# Designing a minibinder against a ScbR family transcription factor

The target is a ScbR family autoregulator-binding transcription factor from Streptomyces.

Target sequence: MKSPESTSAITQRTHKRGDQPVQSTSQPHASHQHTKESKPAKEPKEPKQERARRTRAQILQAAAEVFAERGYPGVSLQDVADRAAMTKGAVYHHYANKEALAVAVVHAHYDRWQPLVAEVRARQLPPLETMLAVLDATAEAFRSDTIVQAGARLQIERSLISTDLPRPYVGWQELLAGLATEAKAAGQLRADTNPHALARVVVAAFFGMQHISDMLTGRQDLIERYTEVRDAIFKGVTA

Starting minibinder: DEKSQAEIIEEIREYLNELSEGGEPITLEQARDAYEYLAFWGFSLKELKENPDQFKSQTGMSPKEFAEKIQARR

Here is the predicted structure of the unmutated complex.
Amino acid sequence: MKSPESTSAITQRTHKRGDQPVQSTSQPHASHQHTKESKPAKEPKEPKQERARRTRAQILQAAAEVFAERGYPGVSLQDVADRAAMTKGAVYHHYANKEALAVAVVHAHYDRWQPLVAEVRARQLPPLETMLAVLDATAEAFRSDTIVQAGARLQIERSLISTDLPRPYVGWQELLAGLATEAKAAGQLRADTNPHALARVVVAAFFGMQHISDMLTGRQDLIERYTEVRDAIFKGVTA
Amino acid sequence: DEKSQAEIIEEIREYLNELSEGGEPITLEQARDAYEYLAFWGFSLKELKENPDQFKSQTGMSPKEFAEKIQARR
């Protein structure tokens, strides 16, 4: 039996991929589009691979939206195509099936986390403040980032997806235990605090809270519930 | 293993420098970022070295592509 763990929430999408918002392109001036001019080096061209990457990213975002809304069993490739404003054949050209698309959403979810942590560490805060800032940023990502939301839901539903997904939660527990150990050594936590136990409690409470918020209100109350969790846990352990 | 986190991060730095084959050397800050990335994905440095195909299957990139991505961060 596998327990859900917070490491599945490790990809942060603070990075942009450049196609959104994107670029509606089009204005072209359009009518001269078919000149082959010749080509003076004109071609900065957009290589076919680059267009394909943008299209895959658009499909991925649409998939994340419908997976976050409906869960894995409630989504079809047609639903993704409709949300992306594409045909099902265009979606199929980039993703072989629903499982491949769900795996890709989970991978993008995992890619969100290390950049989030790196951004907080660049602020060079003391250890406890670093831990709290990482948690605050993670709660905001769960509120606003559809890839984060979808990946968390898909990891809860992982038994329905036949691909071996990355193990959830363990990376969060390691990160938070390390920060809690540093915070304790710096005198920021009570001397009787067990950093590894604290990390497990925080991970359990955070992921339980975000799941409950999702199921009951579509995360409309997420920040309020997170603040309650954070305050309850950390008031008991700060020195 | 009994290695400190600092020793593990330095070993990661050395390995990623080998993989990137050019460009600016990986900094210790970048190596720490790599360590945390690996932790989130559930990989040790040993597993990255010994099972690069599994790393690629899980993360979507080879260890060399990972090294290049870390090297490109600012």
């Amino acid at each position: 039996m596998k327990s859900p763990e917070s490491t599945s929430a490790i990809t942060q999408r603070t990075h942009k991929r450049g196609d959104q918002p994107v670029q509606s392109t089009s204005q072209p001036h359009a009518s001269h589009q078919h000149t082959k001019e010749s080509k003076p080096a004109k071609e900065p061209k957009e290589p076919k691979q680059e267009r394909a990457r943008r299209t895959r990213a658009q499909i991925l975002q649409a998939a994340a939206e419908v997976f976050a809304e409906r869960g894995y069993p409630g989504v079809s490739l047609q639903d993704v195509a409709d949300r992306a404003a594409m045909t099902k054949g265009a979606v199929y050209h980039h993703y072989a099936n629903k499982e491949a698309l769900a795996v890709a959403v989970v991978h993008a979810h995992y890619d969100r986390w290390q950049p989030l942590v790196a951004e907080v560490r660049a602020r060079q805060l003391p250890p406890l403040e670093t831990m709290l800032a990482v948690l605050d940023a993670t709660a905001e990502a769960f509120r606003s980032d559809t890839i984060v939301q979808a990946g968390a839901r898909l990891q809860i539903e992982r038994s329905l997806i036949s691909t071996d997904l990355p193990r959830p939660y363990v990376g969060w527990q390691e990160l938070l235990a390390g920060l809690a150990t540093e915070a304790k050594a710096a005198g920021q936590l009570r001397a009787d605090t067990n950093p590894h136990a604290l990390a497990r409690v925080v991970v359990a409470a955070f992921f339980g809270m975000q799941h409950i918020s999702d199921m009951l209100t579509g995360r409309q109350d997420l920040i309020e519930r997170y603040t309650e969790v954070r305050d309850a846990i950390f008031k008991g352990v700060t020195a | 293993d009994e290695k400190s986190q600092a020793e593990i991060i330095e070993e990661i730095r050395e390995y990623l420098n080998e993989l990137s084959e050019g460009g600016e050397p990986i900094t210790l800050e970048q190596a720490r970022d790599a360590y945390e990335y690996l932790a989130f994905w559930g990989f040790s440095l040993k597993e990255l070295k010994e099972n690069p195909d599994q790393f690629k299957s899980q993360t979507g990139m080879s260890p060399k592509e990972f090294a290049e991505k870390i090297q490109a961060r600012r």

The structures here are computed, and so is every effect on binding described below: all of it comes from a structure prediction model, and none from a laboratory test.

## 1. D33N

Asp33 sits on the binder's second helix, where it hydrogen-bonds to the target's Gln114 and packs against it. The substitution swaps its charged acid for a neutral amide of nearly the same size.

D33N against the target: favorable, by prediction. Asn33 becomes part of the template.

The new side chain keeps both the hydrogen bond and the packing on Gln114. Elsewhere, the binder's Glu36 now also packs on the target's Leu175. Since the contacts at position 33 itself are unchanged, they don't explain the gain. They do show that this spot can do its work without a negative charge.

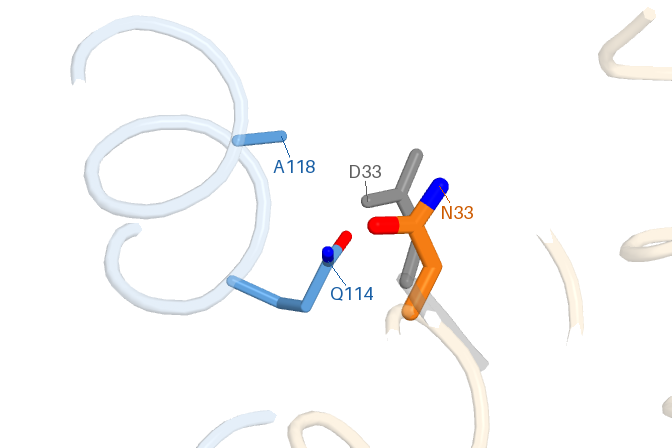
D33N in close-up, with the old aspartate in gray, the new asparagine in orange and the target's Gln114 and Ala118 in blue. The close-ups each come from a single predicted structure, whose polar contacts are dashed; only those that persist from model to model count as bonds in the text.

## 2. S4Q/R32L/E36D

Three substitutions arrive together. Ser4, on the first helix, has no steady contact with the target. Arg32, on the second helix, packs on the target's Arg121 even though both are positively charged. Glu36, one helical turn further on, forms a salt bridge with Arg121 and packs on Leu175.

Binding to the target is predicted to be essentially unaffected by this trio, so the template stays as it was.

The modelled pose is a different one, though. Gln4 and Leu32 make no steady contact, and Asp36 only brushes the target's Gln114 and Ala118. Aspartate keeps the negative charge but is shorter than glutamate, which may be why the link to Arg121 is gone. With three changes and a new pose, no single effect can be read out.

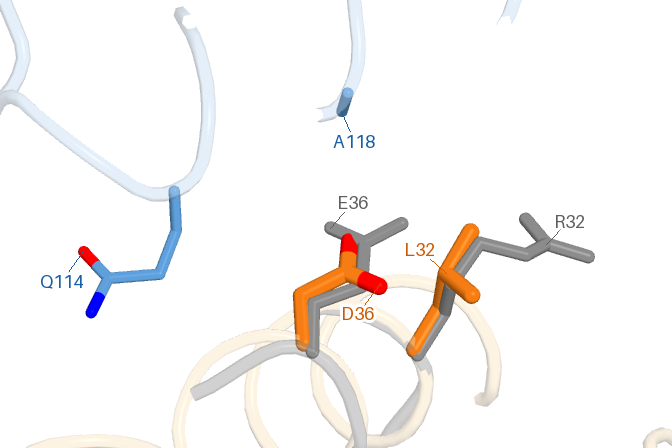
R32L and E36D near the target's Gln114 and Ala118 (blue), with the old binder laid onto the new pose.

## 3. S44L

Ser44 lies in a loop of the binder and has no steady contact with the target. The substitution puts a larger, greasy side chain in place of a small polar one.

In the S44L variant, predicted recognition of the target is much poorer. The template keeps Ser44.

The model no longer settles on a dependable pose, so there are no new contacts to interpret. As the old serine wasn't touching the target, the contacts don't explain the loss. An exposed greasy side chain may disturb the binder itself, but that is only an inference.

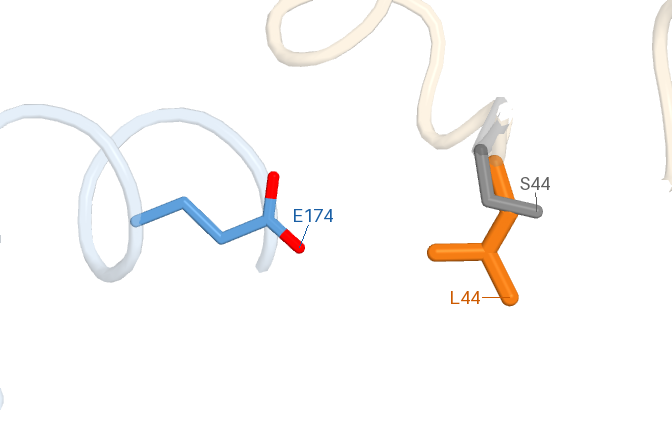
S44L near the target's Glu174 (blue), with the variant laid onto the earlier design's pose.

## 4. R32D/W41N/S57R

This design changes three positions. Arg32 packs on the target's like-charged Arg121. Trp41, near the end of the second helix, lays its large aromatic side chain against the target's His107, Tyr110 and Pro166. Ser57, on the fourth helix, makes only a glancing contact with His107.

R32D/W41N/S57R against the target: strongly unfavorable, by prediction. None of the three is carried forward.

No trustworthy pose comes out of the model. Asparagine is smaller and more polar than tryptophan, so the loss of aromatic packing is a plausible contributor. The three changes were never separated, however, and the blame can't be assigned to one of them.

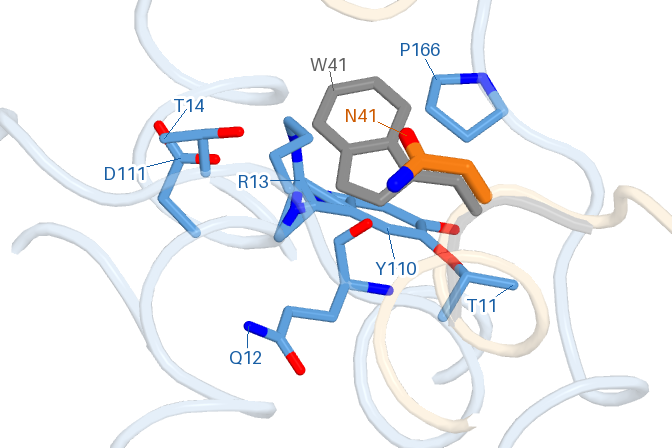
W41N beside the target's Tyr110, Asp111, Pro166 and residues Thr11 to Thr14 (blue), with the variant laid onto the earlier design's pose.

## 5. K69Q

Lys69 is on the binder's fifth helix and has no steady contact with the target. The substitution removes its positive charge and leaves a polar side chain.

Binding to the target is predicted to be about the same with it as without it. The template keeps Lys69.

Gln69 makes no steady contact either. That fits the outcome: a position that doesn't touch the target before or after the change has little direct means of altering recognition.

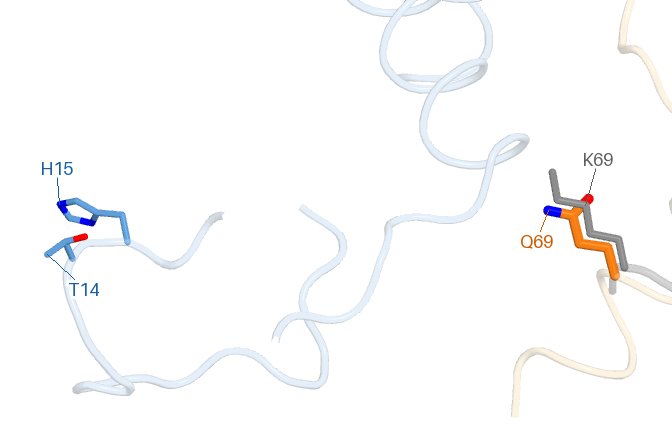
K69Q in close-up, with the target's Thr14 and His15 in blue.

## 6. E7R

Glu7 is on the first helix, without a steady contact to the target. The substitution reverses its charge, from negative to positive.

In the E7R variant, predicted recognition of the target is poorer. Glu7 stays in the template.

The model gives no pose firm enough to read contacts from, and the old residue had none to lose. The interface therefore offers no explanation. An effect of the reversed charge within the binder is possible, but nothing here shows it.

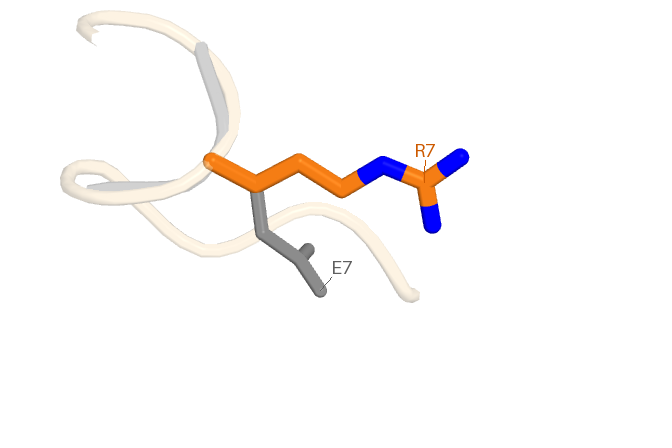
E7R on the binder's first helix, laid onto the earlier design's pose, with no target residue close enough to be drawn.

## 7. S4Q/E7R/A39I

Two of these substitutions fall on the first helix, at Ser4 and Glu7, neither of which steadily touches the target. The third is on the second helix, where the small Ala39 only grazes the target's Gly171 and Glu174.

S4Q/E7R/A39I against the target: favorable, by prediction. All three substitutions enter the template.

Gln4 and Arg7 still make no steady contact, while Ile39 packs properly on Gly171 and Glu174. Nearby, Glu36 gains a hydrogen bond to Gln114 and Phe40 gains packing on Leu175, although Arg32 no longer packs on Arg121. The larger greasy side chain at 39 is a reasonable candidate for the improvement, since it alone of the three gains contacts. The trio was not taken apart, so that remains an inference.

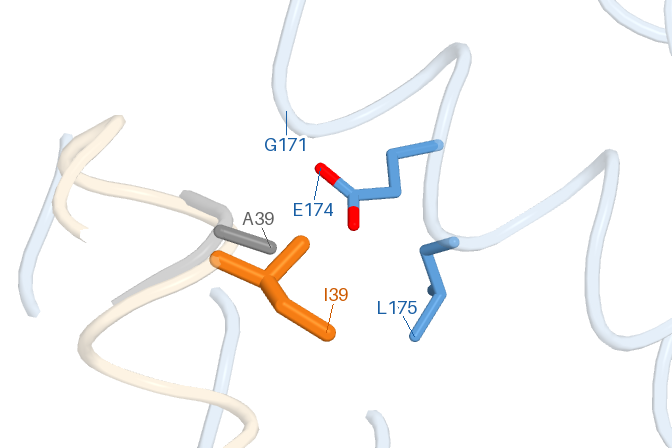
A39I in close-up, with the old alanine in gray, the new isoleucine in orange and the target's Gly171, Glu174 and Leu175 in blue.

## 8. E36N/F40V/Q58K

Glu36 hydrogen-bonds to the target's Gln114 and forms a salt bridge with Arg121. Phe40, also on the second helix, packs into a group made up of Trp113, Gln114, Val117, Gly171, Trp172 and Leu175. Gln58, on the fourth helix, uses its backbone to hydrogen-bond to His107 and packs on Asp164. All three are replaced.

Binding to the target is predicted to be strongly diminished by the combination, and the template is unchanged.

The model finds no reliable pose. Asparagine can't replace glutamate's charge opposite Arg121, and valine fills less space than phenylalanine. Either could hurt, but the design doesn't show which matters, or whether Lys58 adds to the damage.

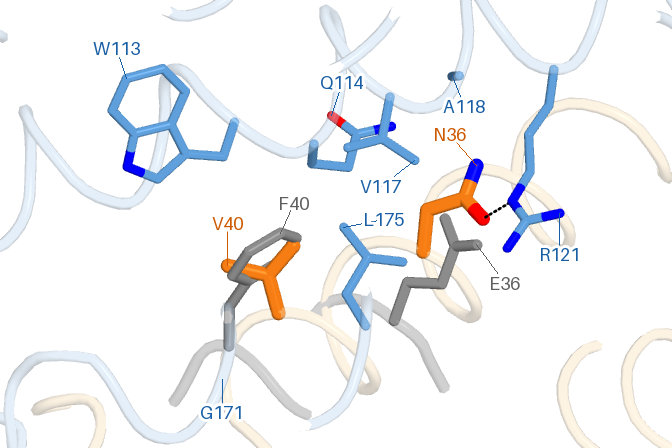
E36N and F40V among target residues including Trp113, Gln114, Val117, Arg121 and Leu175 (blue).

## 9. E36N/I39V/Q58I

Position 36 again changes from glutamate to asparagine, removing the partner of the target's Arg121. Ile39, which packs on Gly171 and Glu174, becomes the slightly smaller valine. Gln58, with its backbone hydrogen bond to His107 and its packing on Asp164, becomes isoleucine.

In the E36N/I39V/Q58I variant, predicted recognition of the target is much poorer. The template stands.

Here the pose shifts, but the contacts can be read. Asn36 only skims Gln114, and the salt bridge is lost. Val39 keeps Gly171 but not Glu174. Ile58 retains the backbone hydrogen bond and packs on Pro166 instead of Asp164. The lost charge pairing at 36 is the clearest deficit, though the three effects remain entangled.

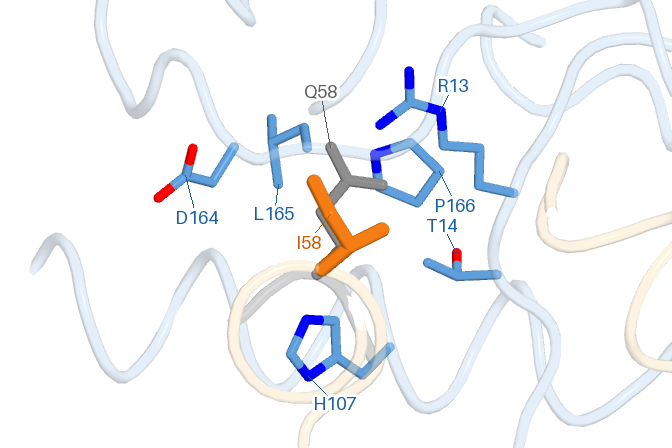
Q58I near the target's His107, Asp164, Leu165 and Pro166 (blue), with the old binder laid onto the new pose.

## 10. Y37K

Tyr37 is on the second helix and packs on the target's Gln114. The substitution replaces its aromatic ring with a long, flexible, positively charged side chain.

Y37K against the target: strongly unfavorable, by prediction. Tyr37 remains.

The model offers no dependable pose, so the fate of the contact with Gln114 is unknown. Lysine gives up the ring, but the contacts can't show whether that is the cause.

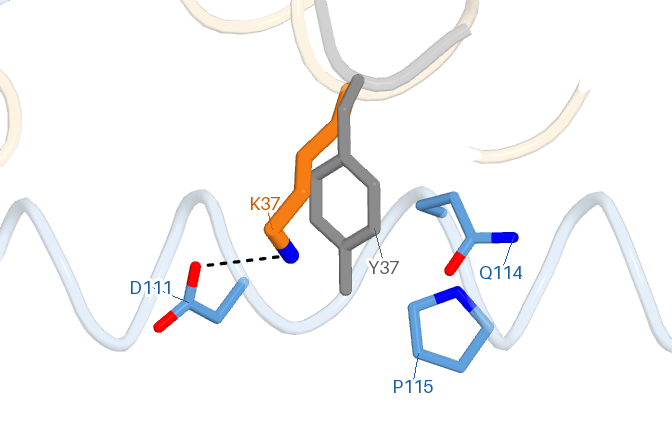
Y37K in close-up, with the target's Asp111, Gln114 and Pro115 in blue.

## 11. Q58E

Gln58 hydrogen-bonds to the target's His107 through its backbone, and its side chain packs on Asp164. The substitution keeps the size nearly constant and adds a negative charge.

Binding to the target is predicted to be largely unaffected by it, and the template keeps Gln58.

The backbone hydrogen bond to His107 survives, as it can when only the side chain changes. The packing on Asp164 disappears, perhaps because two negative charges repel each other. Meanwhile the neighboring Ser57 picks up a hydrogen bond to Asp164, which may offset the loss.

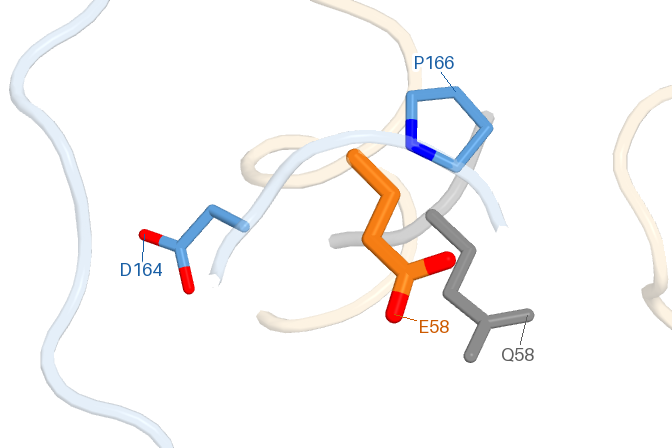
Q58E in close-up, with the target's Asp164 and Pro166 in blue.

## 12. E36Q

Glu36 is now changed alone. It hydrogen-bonds to the target's Gln114 and forms a salt bridge with Arg121. Glutamine has almost the same size and shape but no charge.

In the E36Q variant, predicted recognition of the target is poorer. Glu36 stays.

Gln36 has only loose contacts with Gln114, Val117, Ala118 and Arg121. With size nearly constant, the missing negative charge is the likely reason, since a neutral side chain can't form a salt bridge with Arg121.

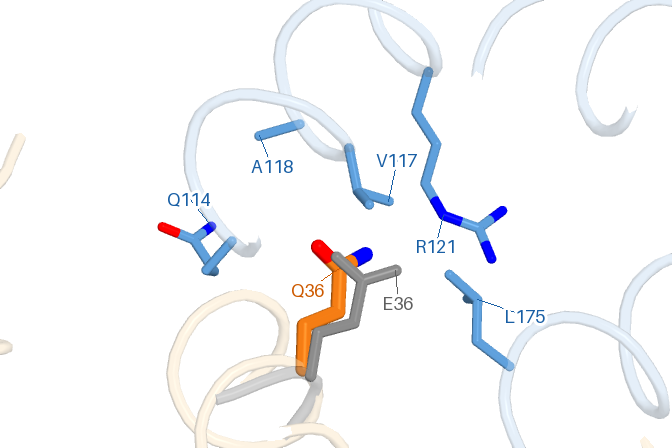
E36Q in close-up, with the target's Gln114, Val117, Ala118, Arg121 and Leu175 in blue.

## 13. F40L

Phe40 packs on the target's Trp113, Gln114, Val117, Gly171, Trp172 and Leu175. The substitution keeps the side chain greasy but trades the flat ring for a smaller, branched one.

F40L against the target: favorable, by prediction. Leu40 joins the template.

Leu40 still packs on Trp113, Gln114, Trp172 and Leu175, but no longer on Val117 or Gly171. The pose shifts around it: Ile39 moves its packing from Gly171 to Leu175, Ser57 hydrogen-bonds to Asp164, and Gln58 packs on Leu165. Glu36 loses its hydrogen bond to Gln114. A smaller greasy side chain may let the rest of the binder settle better, even with fewer contacts of its own.

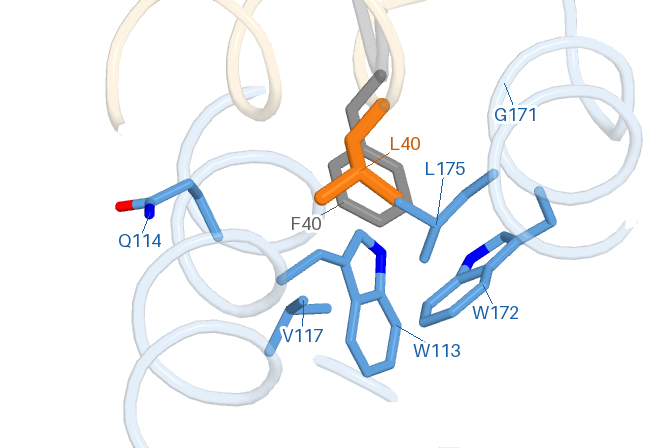
F40L in close-up, with the target's Trp113, Gln114, Val117, Gly171, Trp172 and Leu175 in blue.

## 14. L40G

Leu40 packs on the target's Trp113, Gln114, Trp172 and Leu175. The substitution removes the side chain altogether.

Binding to the target is predicted to be strongly diminished by it, and Leu40 is retained.

No reliable pose emerges. Glycine has no side chain to pack against the target's greasy residues, and it also tends to loosen helices. Either effect could contribute.

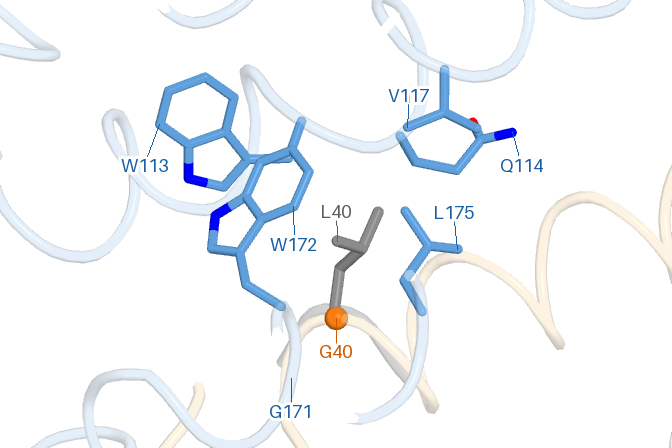
L40G among the target's Trp113, Gln114, Val117, Gly171, Trp172 and Leu175 (blue), with the variant laid onto the earlier design's pose.

## 15. E2S/R32L/Y37K

Glu2, on the first helix, and Arg32, on the second, make no steady contact in the current template. Tyr37 hydrogen-bonds to the target's Asp111 and packs on Gln114. All three change at once, with lysine again tried at position 37.

In the E2S/R32L/Y37K variant, predicted recognition of the target is better. The three substitutions are carried forward.

Ser2 remains out of contact. Leu32 packs on Arg121, and Lys37 forms a salt bridge with Asp111 while keeping its packing on Gln114. Glu36 regains its hydrogen bond to Gln114 and packs on Val117. The opposite charges of Lys37 and Asp111 suit each other. Y37K alone did badly in an earlier template, so its surroundings seem to matter, but whether Leu40 or the new companions make the difference is unresolved.

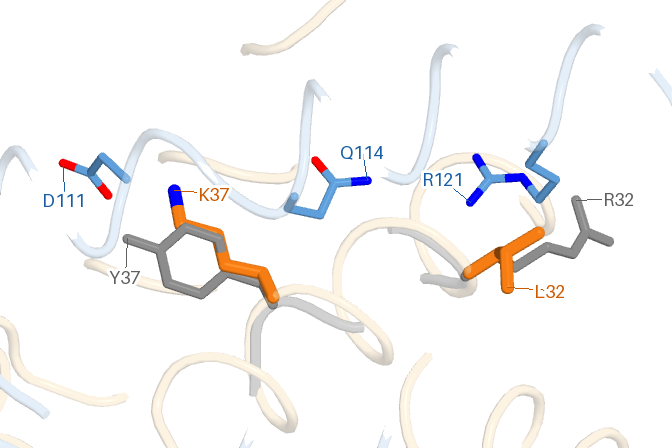
R32L and Y37K in close-up, with the target's Asp111, Gln114 and Arg121 in blue.

## 16. E36Y

Glu36 now hydrogen-bonds to the target's Gln114, packs on Val117 and forms a salt bridge with Arg121. Tyrosine brings a bulky aromatic ring and no negative charge.

E36Y against the target: unfavorable, by prediction. The template keeps Glu36.

Tyr36 is far from idle: it packs on Val117, Arg121 and Leu175 and hydrogen-bonds to Arg121. The pose shifts, and Leu40 gains packing on Val117. The salt bridge is gone, however, and the added packing apparently doesn't make up for it.

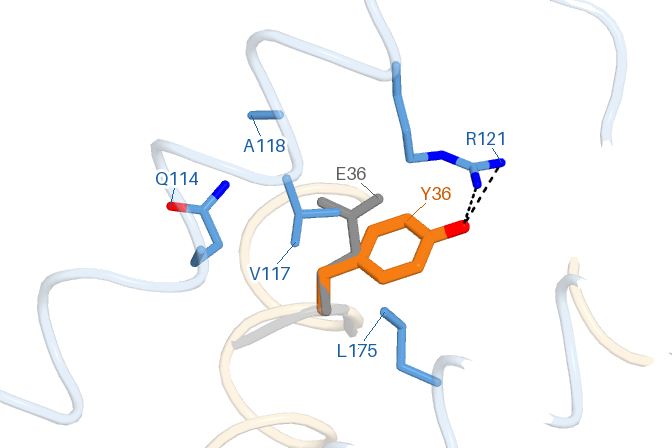
E36Y in close-up, with the target's Gln114, Val117, Ala118, Arg121 and Leu175 in blue.

## 17. L40F

Leu40 packs on the target's Trp113, Gln114, Trp172 and Leu175. This substitution restores the original phenylalanine, now in a template altered at several other positions.

Binding to the target is predicted to be strongly diminished by it, so Leu40 stays.

Phe40 keeps all of leucine's contacts and adds Val117. But the pose shifts, and the binder loses two salt bridges, Lys37 with Asp111 and Glu47 with Arg167, along with Glu36's packing on Val117. The larger ring may be incompatible with those arrangements.

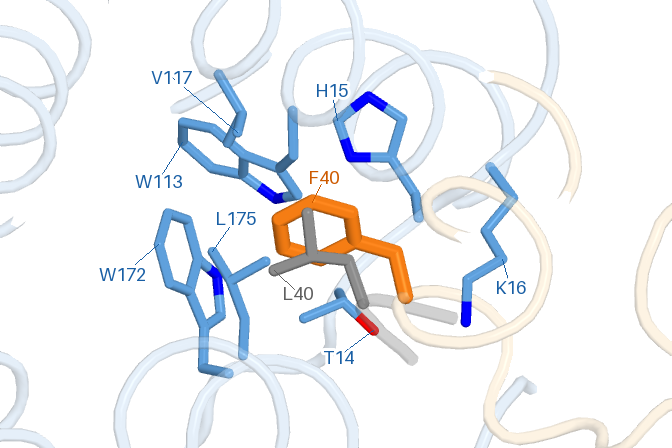
L40F in close-up, with the target's Trp113, Val117, Trp172, Leu175 and residues Thr14 to Lys16 in blue.

## The best design

The best design is the one carrying E2S/R32L/Y37K on top of the earlier gains. It is predicted to bind far better than the starting minibinder.

Final minibinder: DSKQQARIIEEIREYLNELSEGGEPITLEQALNAYEKLILWGFSLKELKENPDQFKSQTGMSPKEFAEKIQARR

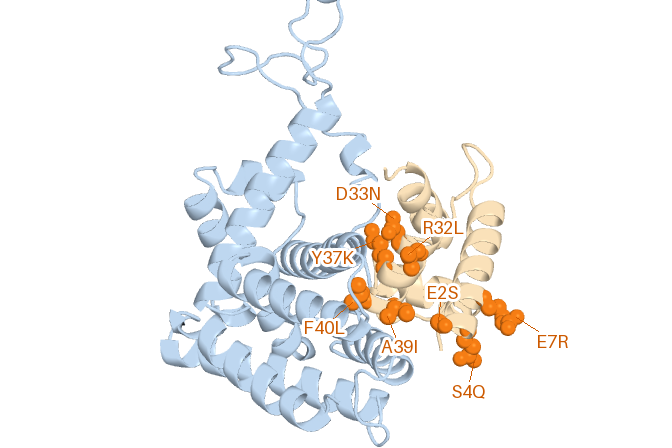
The whole final complex, with the target in pale blue, the binder in pale orange and the side chains that differ from the start as orange spheres.

## What this target wants from a binder

The predictions favor a second helix that combines a greasy patch with well-placed charges. Position 40 needs a medium-sized greasy side chain against the target's Trp113, Trp172 and Leu175. Leucine is favored over phenylalanine in two different templates, and glycine is strongly disfavored. Isoleucine at 39 adds to this patch, though it arrived with other changes.

Position 36 calls for glutamate, facing Arg121. Glutamine and tyrosine both do worse alone, and asparagine appears only in combinations that fail. At 37, lysine can pair with Asp111, but only the later template accepts it. Asparagine at 33 keeps the contact with Gln114, and leucine at 32 avoids placing a positive charge beside Arg121, though its own contribution was never isolated.

Trp41 is worth keeping for its packing on His107, Tyr110 and Pro166, even though the evidence comes from a single combined change. At 58, glutamine and glutamate are predicted to serve about equally well, while lysine and isoleucine were tried only in failing combinations.

The main things to avoid are losing the negative charge at 36, emptying or overfilling position 40, and assuming that residues away from the interface are free to change. Position 69 tolerates a swap, but leucine at 44 is strongly disfavored. Arginine at 7 does poorly alone yet is accepted alongside S4Q and A39I, so a substitution is best judged in the template where it will be used.